# Side-chain swaps in a minibinder against Mu-like prophage protein gp16

A binder for this site on the Mu-like prophage protein gp16, from Rhodobacterales, faces a problem of mixed chemistry. The surface sets aliphatic and aromatic side chains among numerous carboxylates, so a partner must cover nonpolar groups while leaving nearby charges solvated or paired. The starting design is a 76-residue minibinder that meets this surface with two helices and the loop between them. All structures and binding changes described here are the predictions of a computational model, not observations.

Target sequence, possibly a single domain of the protein: MSLTKPQYAVMAIARKKLGMSDDEYRSALTLIADVTSTTELDQEGFEAMMGYFEWRGFVPEKAKGPNYGKRPGMASFAQLELIRTLWSEYTDRKGDEASLTKWLERTFKITSPRFLTMTDARKAITALKAMKSRAA

Starting binder sequence: DKDKDDEKKEKKKEEKIFMKMIKDVAEFLKYLRKRLSDNDDEDESQTRRIEKIVKRISPRLEKVKEKQKEEELRQQ

The predicted pose of the binder on its target:
């Protein structure tokens, strides 16, 4: 099943935002999706490429906050986005990145989501799910 | 021969970029495996997404590494 027009557009935007040369992009397609051009991608290949772009620092249009890119041992962009979603839901969509940062600072003694570890991200997700459940 | 030298330099540049990308994708794969190993995020759809990505990349990367080793042995 081939990609939709918006999916092709996202691929082009991500490539441009990350500054990937033709050779780098073709290499990524080969290594990640086993194809030679974007038009050969299936939906699973698209998801793999998007995961890679996000890991490198690409910020999707619907992102709720910053992507800090490759940081070994730190919370992934995906973990941060889940945390941001849970924070938005818990605060009835009134919370934002600044209020989330204050909560993280009090709870995990960090000054920015940039410094949240993978382990503490898991704890944050669990805590927010519980907080959201009790507030319902 | 200048034209042959330019073509040879371009081929080495392309190989260098490809080798760089192998390392980058390997690092990405290591990162994904670490996330699966920690097994607490919790959103089942995200876990399945990561598993699919790892399954897609892992055998491709191994094939590329095997071809590279065979090439090095052939040149001995």
């Amino acid at each position: 099943m081939s990609l939709t027009k918006p999916q092709y557009a996202v691929m082009a935007i991500a490539r441009k935002k990350l500054g990937m040369s033709d050779d780098e992009y073709r290499s990524a397609l080969t290594l990640i999706a086993d194809v030679t051009s974007t038009t050969e991608l299936d939906q699973e290949g698209f998801e793999a490429m998007m995961g890679y772009f996000e890991w490198r620092g690409f910020v999707p249009e619907k992102a709720k906050g910053p992507n800090y890119g490759k940081r070994p041992g730190m919370a992934s962009f995906a973990q941060l986005e889940l945390i941001r979603t849970l924070w938005s839901e818990y605060t009835d969509r009134k919370g934002d990145e600044a209020s989330l940062t204050k909560w993280l600072e009090r709870t995990f003694k960090i000054t920015s989501p940039r410094f949240l570890t993978m382990t503490d991200a898991r704890k944050a997700i669990t805590a927010l799910k519980a907080m959201k459940s009790r507030a319902a | 021969d200048k034209d042959k030298d330019d073509e040879k330099k371009e081929k080495k540049k392309e190989e260098k970029i490809f080798m760089k990308m192998i390392k980058d994708v390997a690092e990405f794969l290591k990162y994904l495996r670490k996330r699966l190993s920690d097994n607490d995020d919790e959103d089942e759809s995200q876990t399945r997404r990561i598993e699919k990505i790892v399954k897609r990349i892992s055998p491709r990367l191994e094939k590329v590494k095997e071809k590279q080793k065979e090439e090095e042995l052939r040149q001995q």

The binder's first helix lays F18, M21, I22, V25 and F28 along a stretch of the target that includes L31, I32, Y52 and W55. Its second helix brings basic residues toward the target's D34, D42 and E47, and its acidic loop reaches the target's R122. Each trial swaps binder residues in the best design so far, called the reference, and is judged against it.

## Trial 1: I17→V + K52→R

Carrying I17→V + K52→R, the binder is predicted to bind better than the starting design. In the first helix, the smaller V17 keeps isoleucine's contacts with the target's D23 and E24. In the second, K52 only grazes the target's E44, whereas R52 forms a salt bridge with its E47. The binder's R49 switches from that glutamate to the target's E54, and the binder's D38 loses the target's R122.

The fuller pairing of acidic groups plausibly explains the gain, although neither swap is tested alone. Both are carried into the new reference.

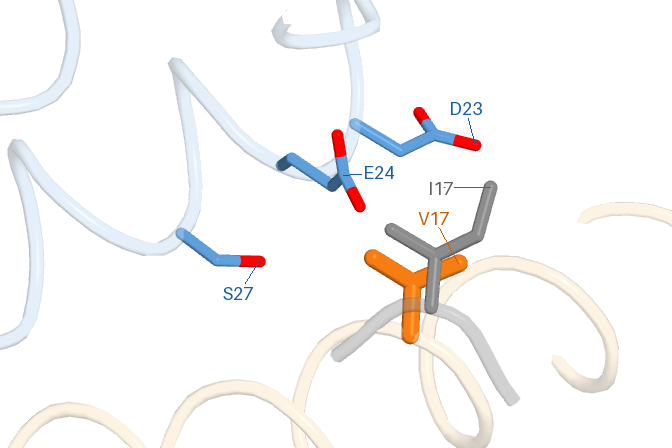
I17→V beside the target's D23, E24 and S27, with the old side chain in gray, the new one in orange and target residues in blue. Here and below, any dashes link polar atoms that lie close in one sampled model; the description keeps to bonds found in a majority of the models.

## Trial 2: F28→I + Q46→I

The binder is changed by F28→I + Q46→I, and what follows is a severe impairment of predicted binding. In the reference, the binder's F28 rests against the target's G51, Y52 and W55, while its Q46 hardly reaches the target's A78. The variant cannot be placed reliably, so its contacts are unknown.

Glycine leaves room for a flat ring to approach a helix closely, and a branched isoleucine may fill that space poorly. The reference stands.

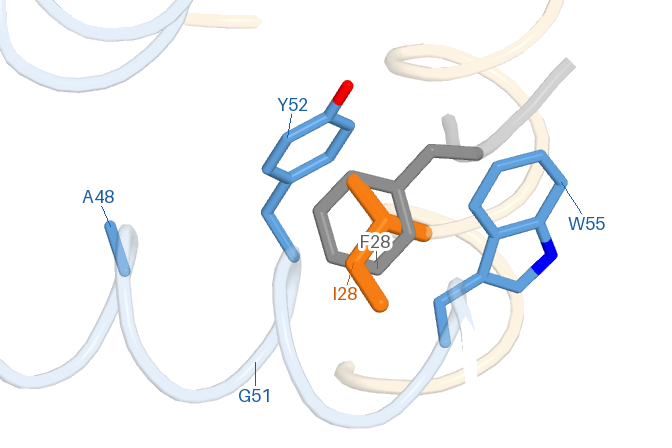
F28→I with the target's A48, G51, Y52 and W55.

## Trial 3: I22→F + I57→W

Engineered into the reference, I22→F + I57→W greatly loosens predicted binding. F22 retains the contact with the target's L31, but W57 leaves the target's I32, the partner of I57, and also settles against L31. The binder's R49 and R52 lose their salt bridges and its R56 loses the target's A33, while its V25 gains the target's Y52.

Two larger rings converging on one leucine may crowd the interface and displace the second helix. Neither swap is kept.

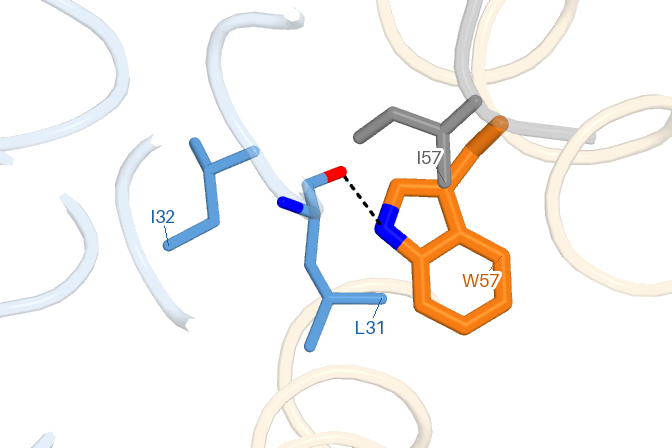
I57→W near the target's L31 and I32, with the old binder laid onto the new pose.

## Trial 4: R56→I + R60→N

Variant R56→I + R60→N, modelled against the target, shows a gain in affinity. Both second-helix arginines are well connected in the reference: R56 pairs with the target's D42 and hydrogen-bonds to its A33 backbone, and R60 does likewise with the target's D34 and T30 backbone.

In their place, I56 lies against the target's E44 and A48, and N60 hydrogen-bonds to the target's I32 backbone while staying beside D34. The binder's K63 takes over the salt bridge to D34, and its D38 regains the target's R122. Compact side chains may fit here at a lower cost in flexibility and desolvation than long, charged ones. The pair joins the reference, and the credit cannot be divided.

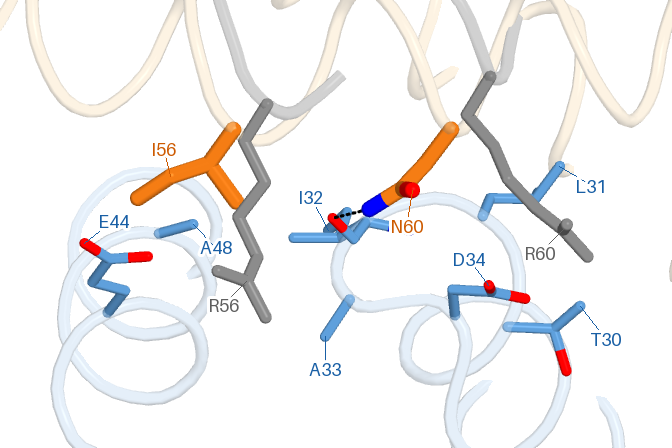
R56→I + R60→N among the target's T30, L31, I32, A33, D34, E44 and A48.

## Trial 5: F18→M + I56→K

With F18→M + I56→K in place, the binder roughly matches the reference in predicted binding. M18 keeps the target's S27 and L31 but gives up its T30. K56 retains the target's E44 and A48 and adds its A33, without forming a salt bridge.

Lysine's methylene chain can apparently stand in for isoleucine, which suggests that position 56 accepts a positive charge provided the nonpolar contact remains. The reference is unchanged.

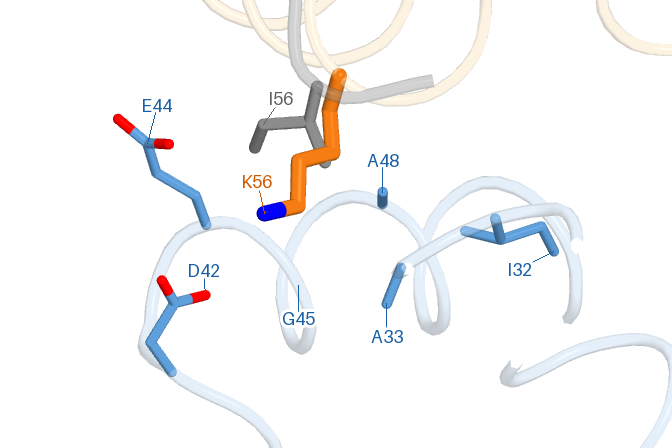
I56→K with the target's I32, A33, D42, E44, G45 and A48.

## Trial 6: F18→M + D24→S

Should F18→M + D24→S be adopted, the target is expected to be held about equally tightly. M18 behaves as before. The binder's D24 touches the target's Y52 and W55, hydrogen-bonds to that tyrosine and pairs with the target's K70; S24 preserves only the hydrogen bond.

Elsewhere, the binder's Y31 and D38 lose contacts, while its V25, I57 and L61 gain them. The carboxylate therefore seems dispensable, though these adjustments could mask a cost. The swaps are not retained.

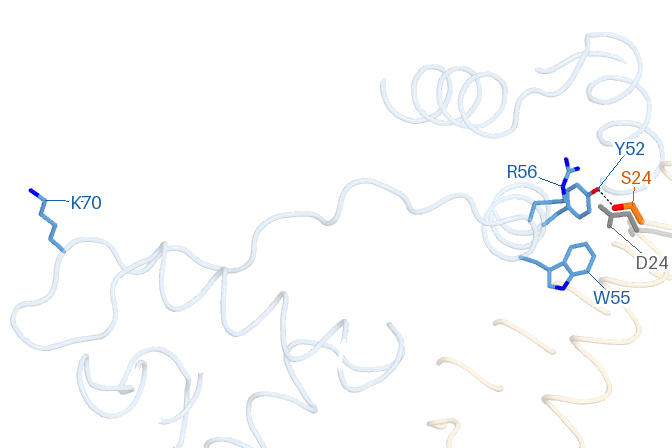
D24→S near the target's Y52, W55, R56 and K70.

## Trial 7: K20→E + K63→P

Carrying K20→E + K63→P, the binder is essentially unchanged in computed binding. The salt bridges from K20 to the target's E24 and from K63 to its D34 disappear, and neither replacement makes a lasting contact. The binder's D24, Y31 and D38 also lose contacts with the target's K70, S76 and R122, respectively.

Exposed ion pairs compete with water and may contribute little here. The contacts do not explain why a helix-disrupting proline is tolerated. The reference stays.

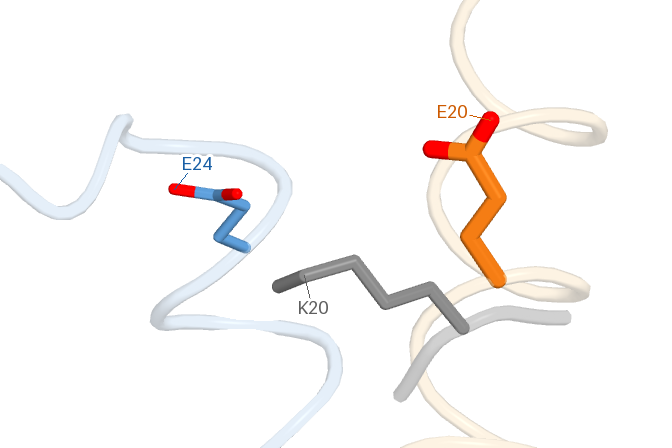
K20→E beside the target's E24.

## Trial 8: I22→T + E27→S

The binder is changed by I22→T + E27→S, with no net effect on predicted binding. T22 still meets the target's L31, and S27 still meets its W55. Smaller side chains evidently reach the same partners, suggesting that these first-helix positions need neither isoleucine's full bulk nor glutamate's charge. Neither swap is carried forward.

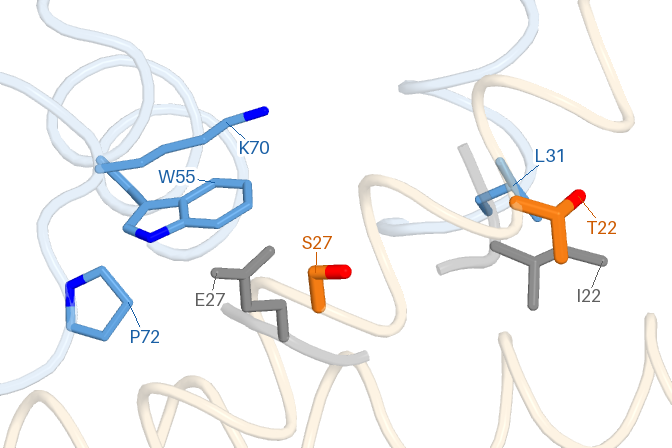
E27→S + I22→T with the target's L31, W55, K70 and P72.

## Trial 9: F18→M + F28→Y

Engineered into the reference, F18→M + F28→Y preserves modelled binding. M18 again keeps the target's S27 and L31. Y28 maintains phenylalanine's contacts with the target's G51, Y52 and W55 and adds hydrogen bonding to the backbone of the first two.

The ring seems to be what matters, with the hydroxyl perhaps recovering only the cost of leaving water. The reference remains as it is.

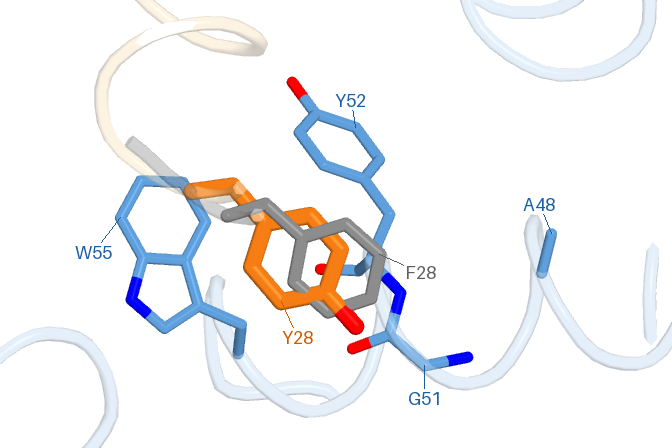
F28→Y against the target's A48, G51, Y52 and W55.

## Trial 10: F28→Y + R52→Y

Variant F28→Y + R52→Y, assessed against the target, shows a loss in predicted affinity. Y28 makes the same contacts as in the previous trial. The binder's new Y52 lies against the target's E44 and E47 but cannot reproduce arginine's salt bridge, although the binder's R49 now pairs with E47.

Since F28→Y is tolerated alongside F18→M, R52→Y is the likelier cause: a neutral ring probably suits these carboxylates less well than a cation. The variant is set aside.

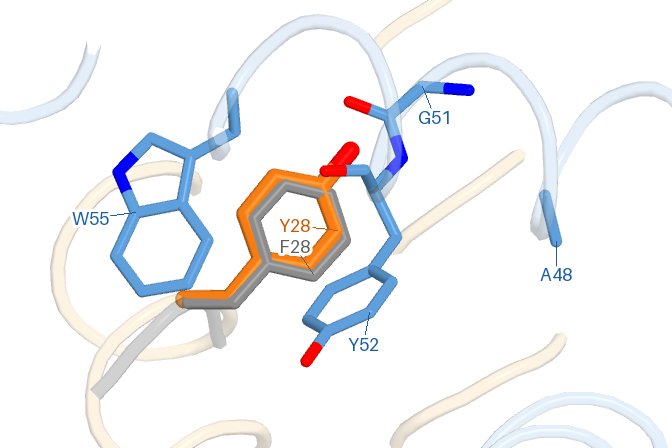
F28→Y in this variant, with the target's A48, G51, Y52 and W55.

## Trial 11: I57→K + K63→L

With I57→K + K63→L in place, the binder falls far below the reference in predicted binding. K57 still touches the target's I32 and hydrogen-bonds to its backbone, but the binder's N60 loses both of its interactions with that residue, and its I56 loses the target's A48. L63 abandons the salt bridge to the target's D34.

That bridge is also absent in trial 7 without evident penalty, so suspicion falls on K57, which brings a charge to a nonpolar contact and may displace N60. The reference holds.

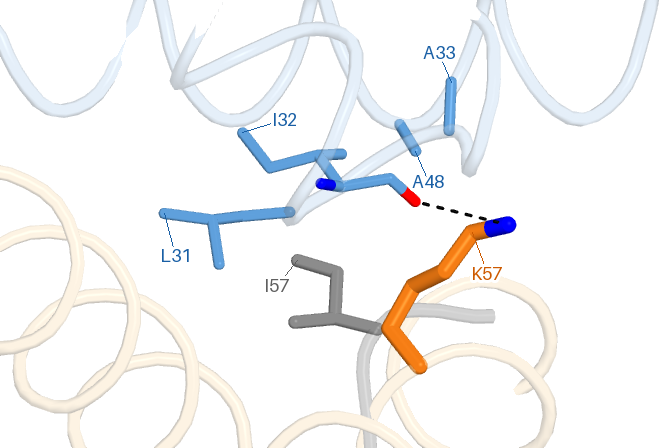
I57→K near the target's L31, I32, A33 and A48.

## Trial 12: F28→N + D41→E

Should F28→N + D41→E be adopted, the target is expected to be held far more weakly. No dependable arrangement of the complex emerges. In the reference, the binder's loop residue D41 touches the target's R122 and I125, and glutamate would lengthen it while conserving its charge.

F28→N is the more drastic change, leaving a small amide to cover the target's G51, Y52 and W55, and is probably the greater liability. Both swaps are dropped.

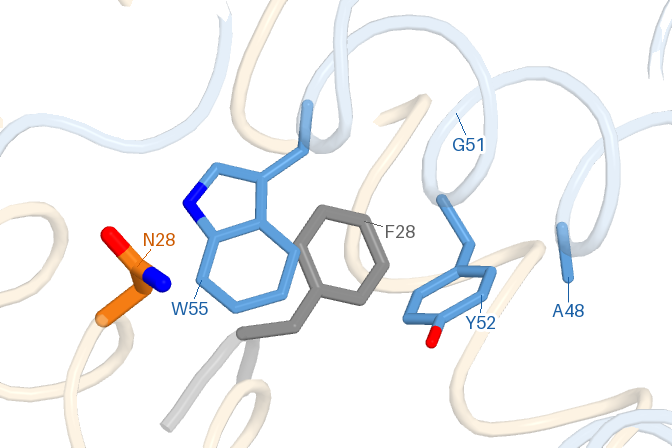
F28→N with the target's A48, G51, Y52 and W55, the variant being laid onto the earlier design's pose.

## Trial 13: K20→Y + N60→T

Carrying K20→Y + N60→T, the binder is impaired in modelled binding. Y20 merely brushes the target's E24, with which lysine forms a salt bridge. T60 touches the target's L31, I32 and D34 but lacks asparagine's hydrogen bond to the I32 backbone. The binder's I57 gains the target's A48.

The K20 bridge and contacts of the binder's D24, Y31 and D38 are lost, just as in trial 7, where predicted binding holds steady. The missing backbone hydrogen bond is thus the more persuasive explanation. The reference is kept.

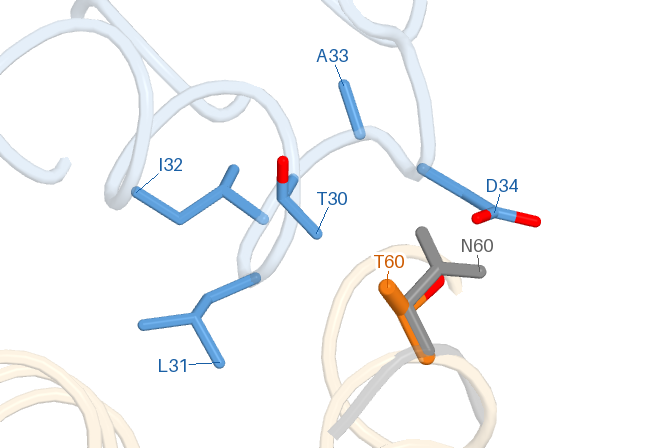
N60→T beside the target's T30, L31, I32, A33 and D34.

## Trial 14: E14→Q + R35→Q

The binder is changed by E14→Q + R35→Q, and no net effect on binding is predicted. Q14 removes a negative charge near the target's D23. Further along the first helix, R35 only skims the target's S76 and A78, whereas Q35 meets its M118.

The binder's D38 trades its salt bridge with the target's R122 for a backbone hydrogen bond, its N39 joins that contact, and its Y31 leaves the target's S76. These peripheral changes may be small or may cancel. The reference is unaltered.

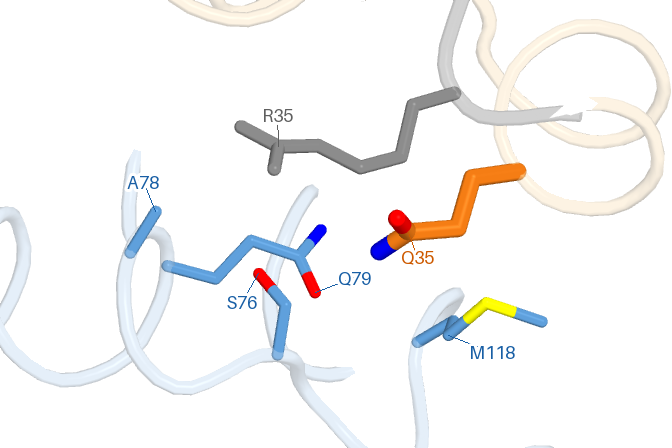
R35→Q with the target's S76, A78, Q79 and M118.

## Trial 15: E14→Y + R35→L

Engineered into the reference, E14→Y + R35→L leaves computed binding about where it is. Y14 rests against the target's D23, and L35 against its M118. The binder's D43 gains the target's L82, while its D38 loses the target's R122.

Hydrophobic replacements fare much as the glutamines do, implying that both positions are permissive. Neither is adopted.

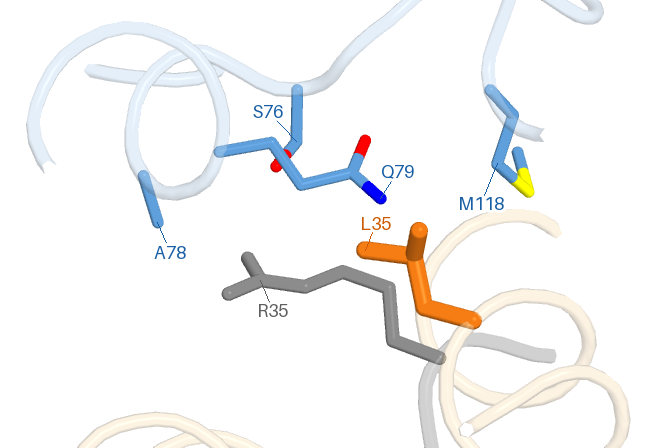
R35→L with the target's S76, A78, Q79 and M118.

## Trial 16: L61→K + V64→L

Variant L61→K + V64→L, modelled with the target, shows a loss in affinity. Position 61 has only marginal contact with the target's L31 as either residue. L64 keeps valine's contact with that leucine and extends to the target's T30. The binder's N60 loses its close fit against the target's I32, while its D41 gains a hydrogen bond to the target's T126.

The larger L64 might shift the second helix, or K61 might disturb the binder's own packing; the contacts do not settle which. The reference stands.

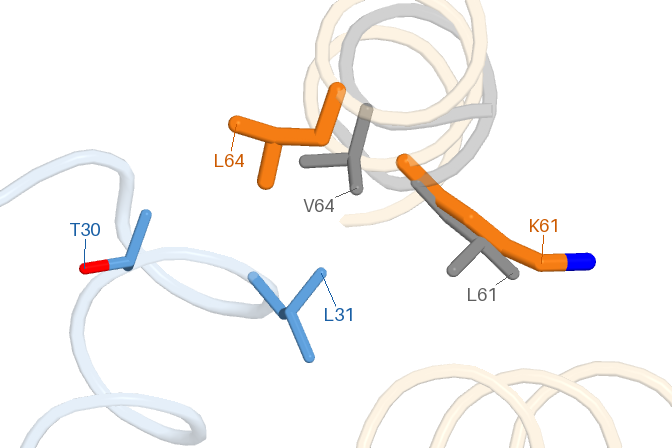
V64→L + L61→K near the target's T30 and L31.

## Trial 17: E27→I + F28→V

With E27→I + F28→V in place, the binder is predicted to underperform the reference by a wide margin. Both original residues contact the target's W55, and the variant yields no trustworthy bound structure.

Position 27 accepts serine in trial 8, whereas every variant lacking a ring at position 28 fares very badly. Loss of that ring is the likeliest cause, although adjacent β-branched residues may also destabilize the helix. The swaps are discarded.

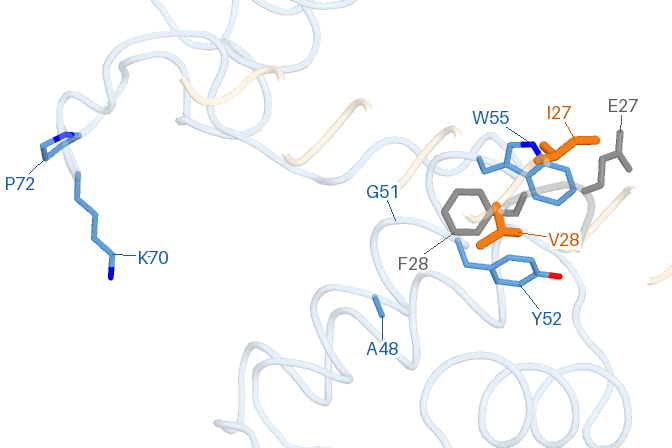
F28→V + E27→I with the target's A48, G51, Y52, W55, K70 and P72.

## The final design and what the target favors

The best design overall is that of trial 4, combining I17→V + K52→R + R56→I + R60→N. It is predicted to bind better than the starting design, and its interface is modelled with confidence.

Final binder sequence: DKDKDDEKKEKKKEEKVFMKMIKDVAEFLKYLRKRLSDNDDEDESQTRRIERIVKIISPNLEKVKEKQKEEELRQQ

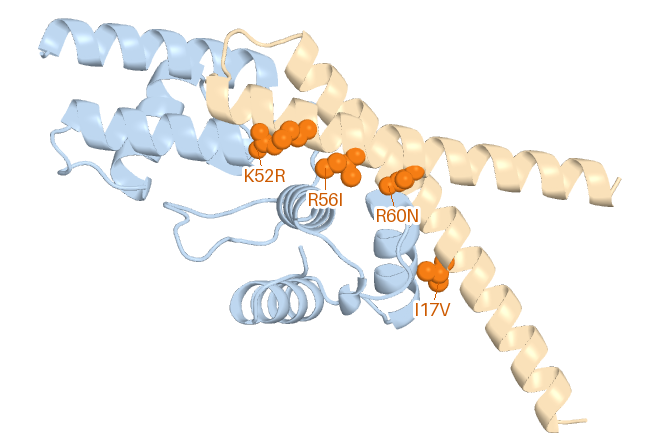
The whole final complex, with the target in pale blue, the binder in pale orange and the side chains that differ from the start as orange spheres.

Because every trial pairs two swaps, preferences at single positions remain inferences. The predictions most clearly favor an aromatic ring, phenylalanine or tyrosine, at binder position 28, against the target's G51, Y52 and W55. On the second helix they favor arginine at 52 for the target's E47, isoleucine or lysine at 56 against its E44 and A48, isoleucine at 57 against its I32, and asparagine at 60 to hydrogen-bond to the I32 backbone. The binder's M21, V25 and I53 supply further nonpolar contact but are never varied.

Binder positions 14, 18, 24, 27 and 35 appear tolerant, and the salt bridges from positions 20 and 63 seem expendable. The predictions argue against removing the ring at 28, placing tryptophan or lysine at 57, or giving up the cation at 52 or the hydrogen bond at 60. More tentatively, they favor keeping side chains modest in size around the target's L31.